The target was shikimate kinase from Actinomycetes.

Target sequence: MPPAAAAPGPRVVLVGPPGAGKSTVGAALAERWQLAVRDTDTDVETVAGKTVADVFVEDGEPRFRELERDAVTTALVEHDGVLALGGGAVLHPDTRAALHRYRDAGGIVVFLDVSLAHAAPRVGLNQSRPLLVGSPRAQWQALMDARRPVYEEVATVRVSTDGLRPGEVAEVIEHELGVQRVTEPGA

Starting minibinder sequence: LKFSPANQAAITSKTEYIMGEGEKARRANKAGDINDAELEELLQVLADDWAPVMAKIEQTAREEQQ

Nothing was measured in the laboratory; all structures and all effects on binding are computational predictions.

Round 1 applied E16F+E23W, replacing two glutamates in the binder's first helix with aromatic residues. The starting design had no reliable placement on the target, so no contacts could be assigned to any of its residues. The variant ranked worse. Its placement was also uncertain, which left the loss without a structural explanation.

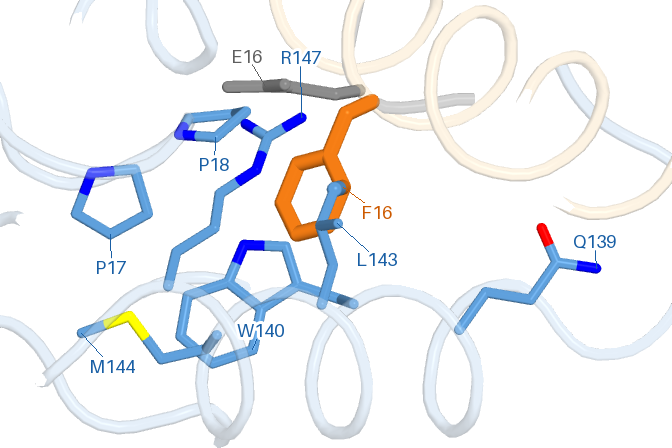
E16F is shown with target Pro18, Trp140, Leu143 and Arg147, with the old side chain in gray, the new one in orange and target residues in blue. Each close-up shows one of several predicted models, with close polar atoms joined by dashes; the discussion ignores those that don't recur across predictions.

In round 2, P52R exchanged a proline in the binder's second helix for a long, positively charged side chain. The modelled interaction got weaker. Arginine generally suits a helix better than proline, but the change did not give this sequence a defined binding mode.

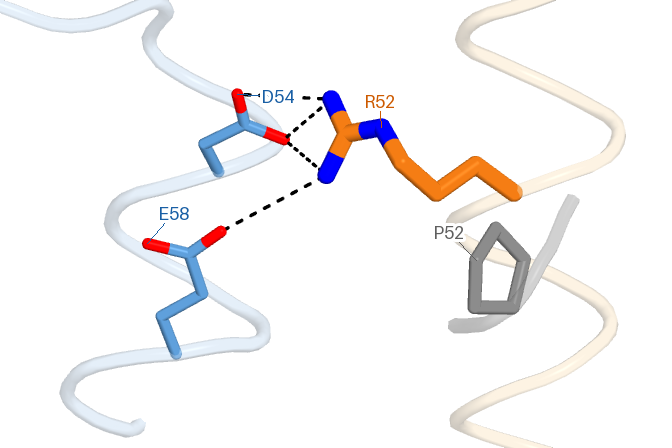
P52R is shown with target Asp54 and Glu58.

Round 3 tested K14R+E23D in the first helix, keeping both charges while enlarging the basic group of Lys14 and shortening Glu23. The pair ranked below the parent sequence, meaning the best design up to that point. No dependable contacts emerged to show which change was responsible.

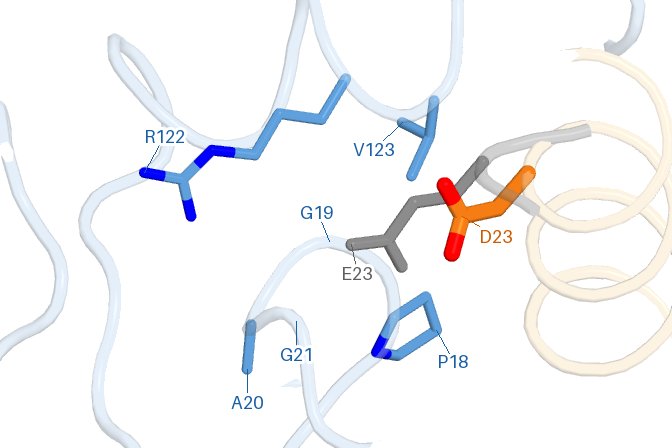
E23D appears with target Gly19, Gly21, Arg122 and Val123.

W50Y, in round 4, replaced Trp50 in the binder's second helix with a smaller aromatic residue bearing a hydroxyl group. This variant ranked worse, and the position of the tyrosine relative to the target remained unresolved.

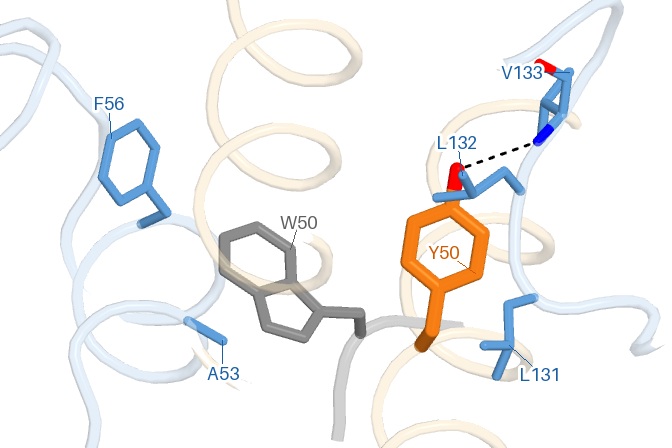
W50Y is drawn with target Ala53, Phe56, Leu132 and Val133.

Round 5 introduced E58F, trading an acid for a hydrophobic ring late in the second helix. The result was a weaker modelled interaction, and the complex was too uncertain to suggest why.

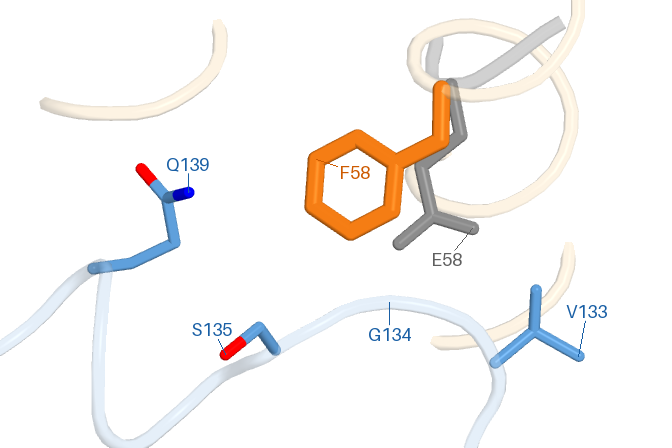
E58F is shown in an overlay of the two designs, with target Val133, Ser135 and Gln139.

In round 6, E16W put the largest aromatic side chain in place of binder Glu16. The design ranked worse and had no settled orientation. Either the lost charge or the added bulk could have been unfavorable.

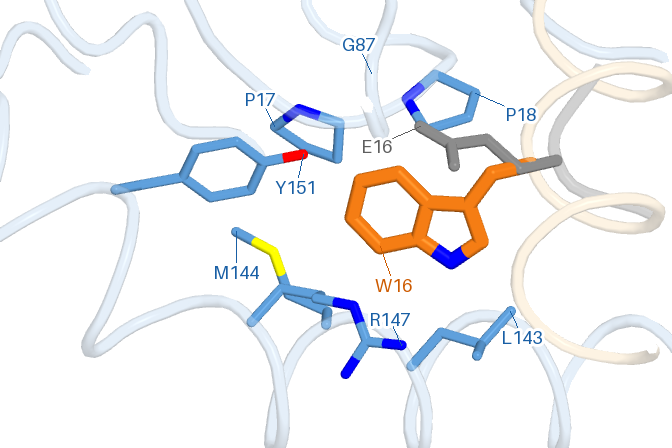
E16W appears with target Pro18, Gly87, Leu143 and Arg147.

Round 7 combined E23D+W50L, shortening the acid in the first helix and making Trp50 aliphatic in the second. The predicted interaction weakened. Without a credible arrangement of the two chains, the effects of the two changes could not be interpreted.

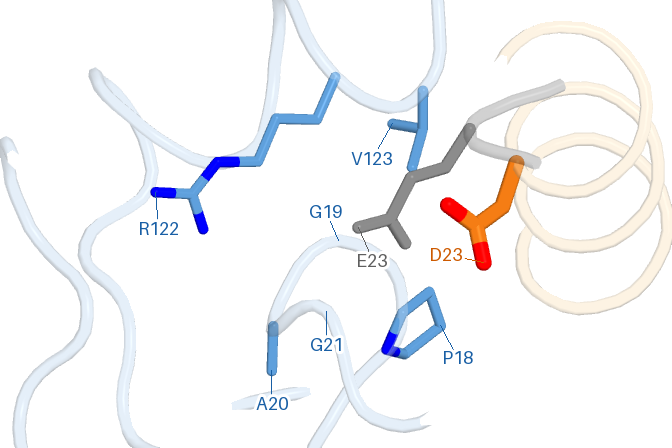
E23D is drawn with target Pro18 through Gly21, Arg122 and Val123.

M19R+R27E, in round 8, placed a positive charge at the binder's hydrophobic Met19 and reversed the charge of Arg27, both in the first helix. It ranked worse than the parent sequence, again with no trustworthy contacts to account for the result.

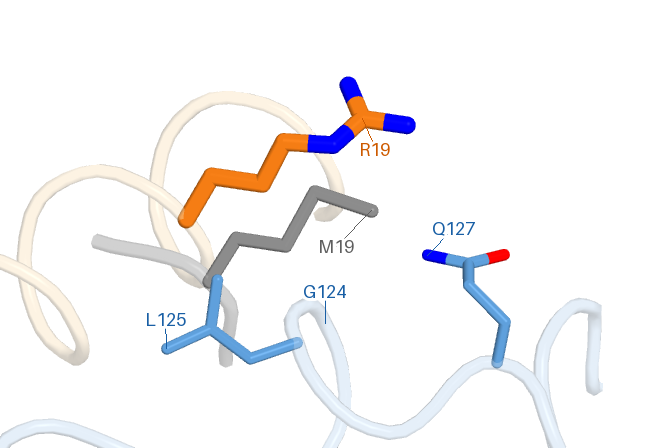
M19R is shown in an overlay of the two designs, with target Gly124, Leu125 and Gln127.

Round 9 made Glu16 small and neutral and enlarged Met19, about one turn along the same binder helix, through E16T+M19W. The modelled interaction became weaker. Threonine's modest helix propensity may have contributed, but the poorly defined complex offered no evidence on this.

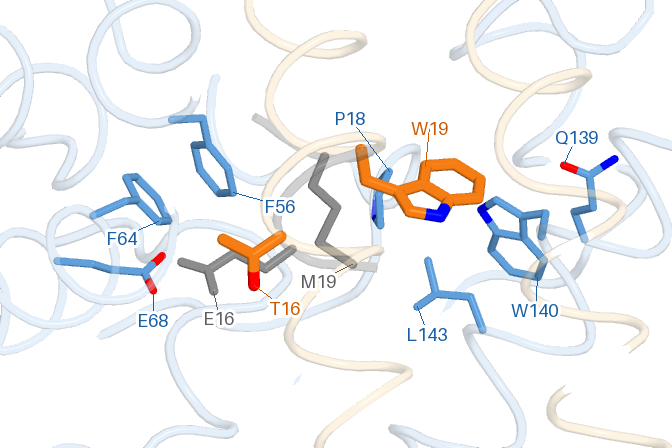
E16T+M19W is shown in an overlay of the two designs, with target Pro18, Phe56, Trp140 and Leu143.

In round 10, E23V replaced binder Glu23 with a short, branched hydrophobic residue. The variant ranked worse and could not be placed reliably. Tryptophan, aspartate and valine had now all appeared here in lower-ranking designs, suggesting a preference for glutamate, although only valine was tested alone.

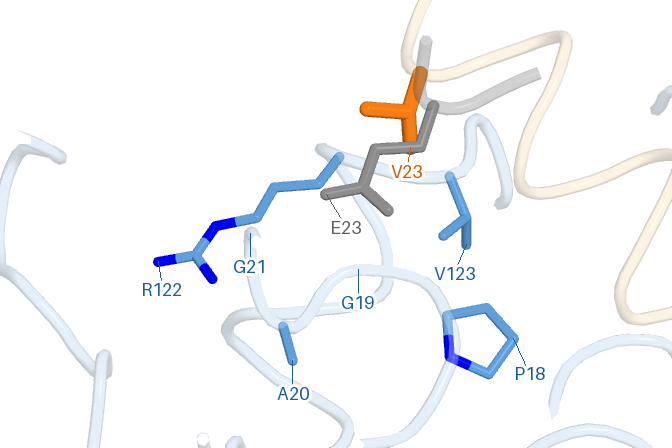
E23V appears with target Gly19, Ala20, Gly21 and Arg122.

Round 11 tested Q8E+W50Y, adding a negative charge early in the first helix alongside the tyrosine in the second. Like W50Y alone, the combination ranked below the parent sequence and yielded no interpretable interface.

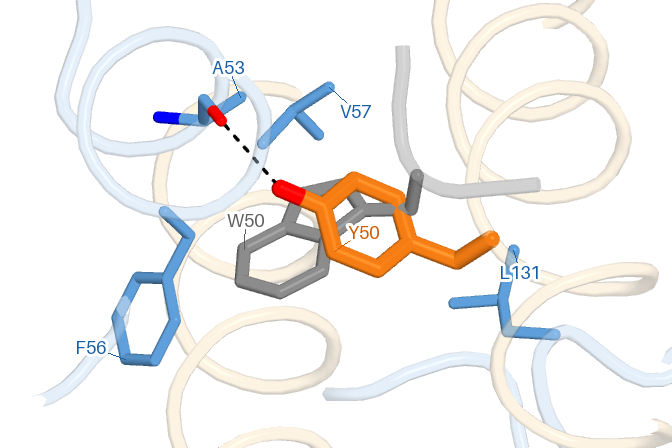
W50Y is drawn with target Ala53, Phe56, Val57 and Leu131.

Round 12 tested K14F+W50Y, pairing the same tyrosine with an aromatic replacement for binder Lys14; neither original residue had assignable contacts. The design ranked far better and became the parent sequence. The binder now adopted a well-defined position, with Phe14 against target Val52, Ala53 and Phe56, and Tyr50 against target Leu132 and Val133. A phenyl ring probably suited the first of these nonpolar patches because it could be buried without the cost of stripping water from a charge. Since this variant differed from that of round 4 only by K14F, the comparison pointed to Phe14 as the decisive change. Whether Tyr50 helped in its presence was not established.

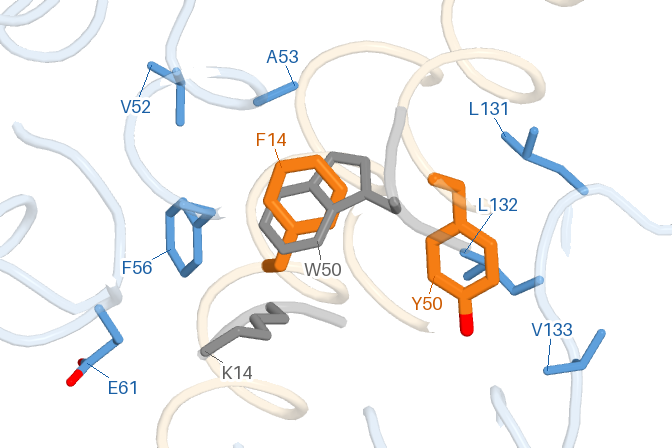
K14F+W50Y is shown with target Val52, Ala53, Phe56, Leu132 and Val133.

In round 13, K24A+E40D altered one charged residue in each helix. Binder Lys24 had rested against target Ser23 and formed a salt bridge with target Asp39, while binder Glu40 had paired with target Arg129. The modelled interaction got much weaker, and the binder lost its defined position. Alanine could not keep the first salt bridge, and aspartate may have been too short for the second, but their shares of the loss were not separable.

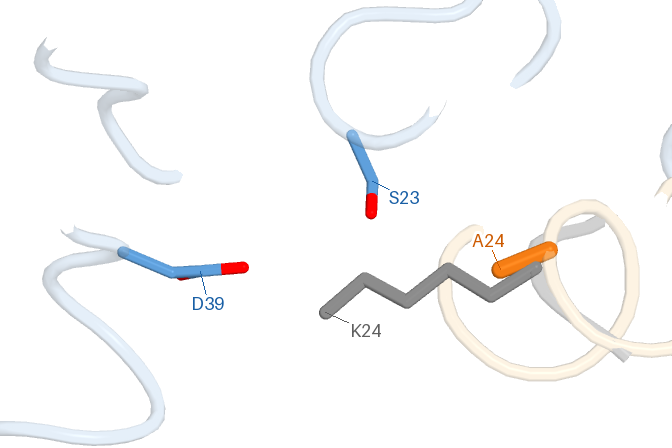
K24A is shown in an overlay of the two designs, with target Ser23 and Asp39.

Round 14 applied R26V+E40W. Binder Arg26 had hydrogen-bonded to the backbone of target Val123 and lain against that residue and Gly124, and binder Glu40 had held its salt bridge to target Arg129. This variant ranked far worse, with no reliable placement. Valine's side chain offered no hydrogen-bond donor and tryptophan no negative charge, so both polar links were presumably lost. Glu40 had been changed in two large losses, though never alone.

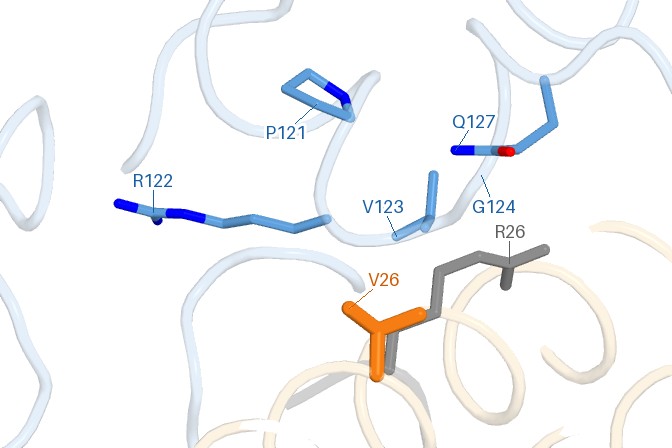
R26V is shown in an overlay of the two designs, with target Val123, Gly124 and Gln127.

E16R, in round 15, reversed the charge of binder Glu16. That residue had formed a salt bridge with target Arg147, hydrogen-bonded to the backbone of target Gly88 and fitted against target Pro18, Gly87 and Leu143. A far weaker predicted interaction followed, and the complex was no longer well defined. The new arginine would have faced a like charge in a site apparently suited to a carboxylate. A need for the acid would also be consistent with the lower ranks of the variants carrying phenylalanine, tryptophan or threonine here.

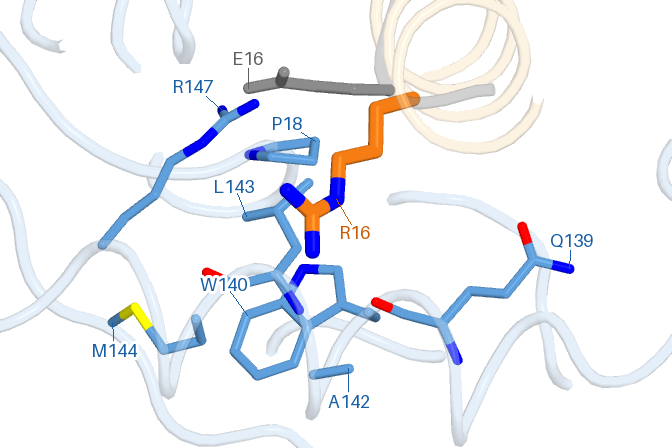
E16R is shown in an overlay of the two designs, with target Pro18, Leu143 and Arg147.

Round 16 neutralized two residues of the first helix with E21Q+R27A. Binder Glu21 had sat close to target Asp41, and binder Arg27 had leaned on target Thr24 while lying near target Arg122. The pair ranked better and was carried forward. Gln21 made no consistent contact with the target, and Ala27 only grazed target Thr24. The gain therefore probably came from relieving repulsion between like charges, although it could not be assigned to one site or the other.

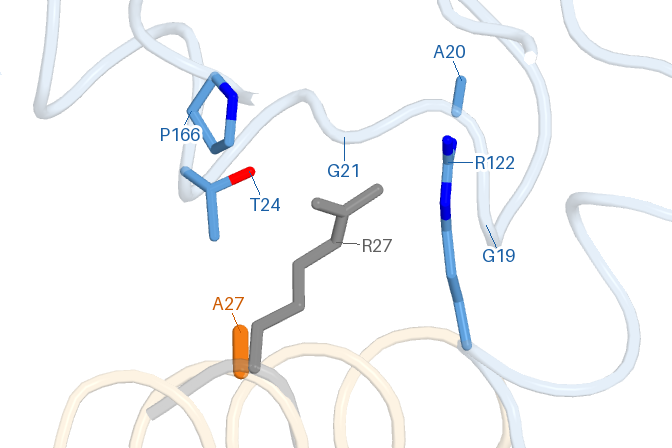
R27A appears with target Gly21, Thr24 and Arg122.

Round 17 applied P52R to this parent sequence, in which binder Pro52 made only marginal contact with target Val57. The modelled interaction got stronger, and the change was kept. Arg52 formed a salt bridge with target Asp54, which apparently outweighed the loss of packing between binder Val53 and target Val57. The same change had ranked worse in round 2, suggesting that this charge pair helped only once the rest of the interface held the binder in place.

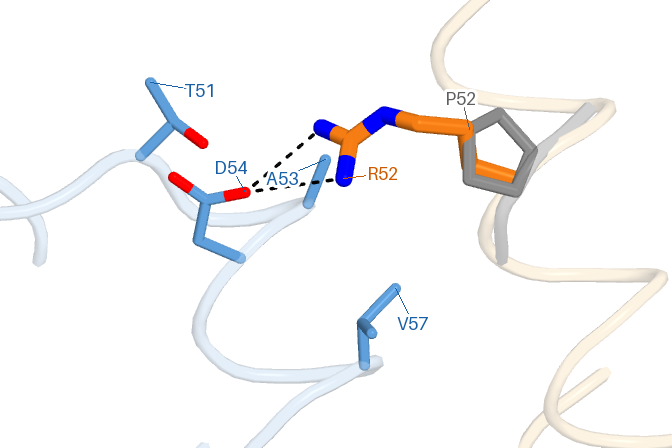
P52R is drawn with target Thr51, Ala53, Asp54 and Val57.

The best design overall was that of round 17, carrying K14F+E21Q+R27A+W50Y+P52R. It ranked far better than the starting design, and its interface was predicted with confidence.

Final sequence: LKFSPANQAAITSFTEYIMGQGEKARAANKAGDINDAELEELLQVLADDYARVMAKIEQTAREEQQ

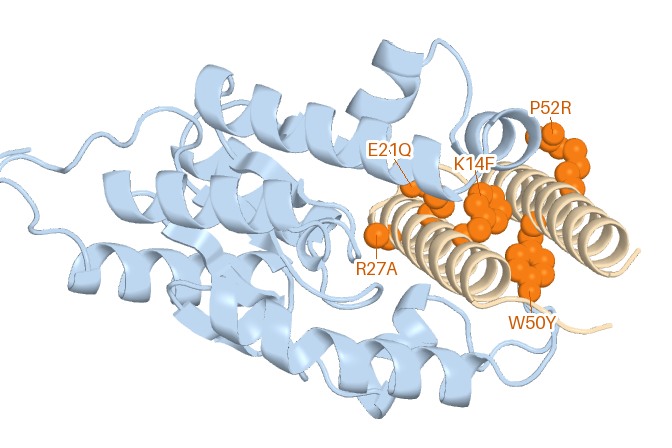
The whole final complex is shown with the target in pale blue, the binder in pale orange and the side chains that differ from the start as orange spheres.

Taken together, the predictions favored a binder that covered the target's nonpolar surfaces with hydrophobic side chains. The clearest case was phenylalanine at binder position 14, against target Val52, Ala53 and Phe56, with binder Val53 sharing that patch. In the final model, binder Thr15, Ile18, Leu43, Leu46 and Tyr50 together covered target Leu131 and Leu132, while binder Met19 reached target Pro18, Val123, Leu132, Pro136 and Trp140. Most of these supporting positions were never varied, so their roles rested on the modelled structure.

The predictions also favored precisely placed charges. Glutamate at binder position 16, facing target Arg147, had the most direct support. Glutamate was preferred at position 23 as well, where it hydrogen-bonded to the backbone of target Gly19 and Gly21, plausibly requiring both its carboxylate and its full length. Binder Lys24 and Glu40 complemented target Asp39 and Arg129, and binder Arg26 lay along target Gly124 and Gln127, although these three were tested only in paired changes. Arginine at position 52, opposite target Asp54, helped within an established interface, and neutral residues were preferred jointly at positions 21 and 27. The predictions disfavored a basic residue at binder position 14, replacement of Glu16, Met19 or Glu23 even by larger aromatic residues, disruption of the salt bridges, and like charges beside target Asp41 and Arg122.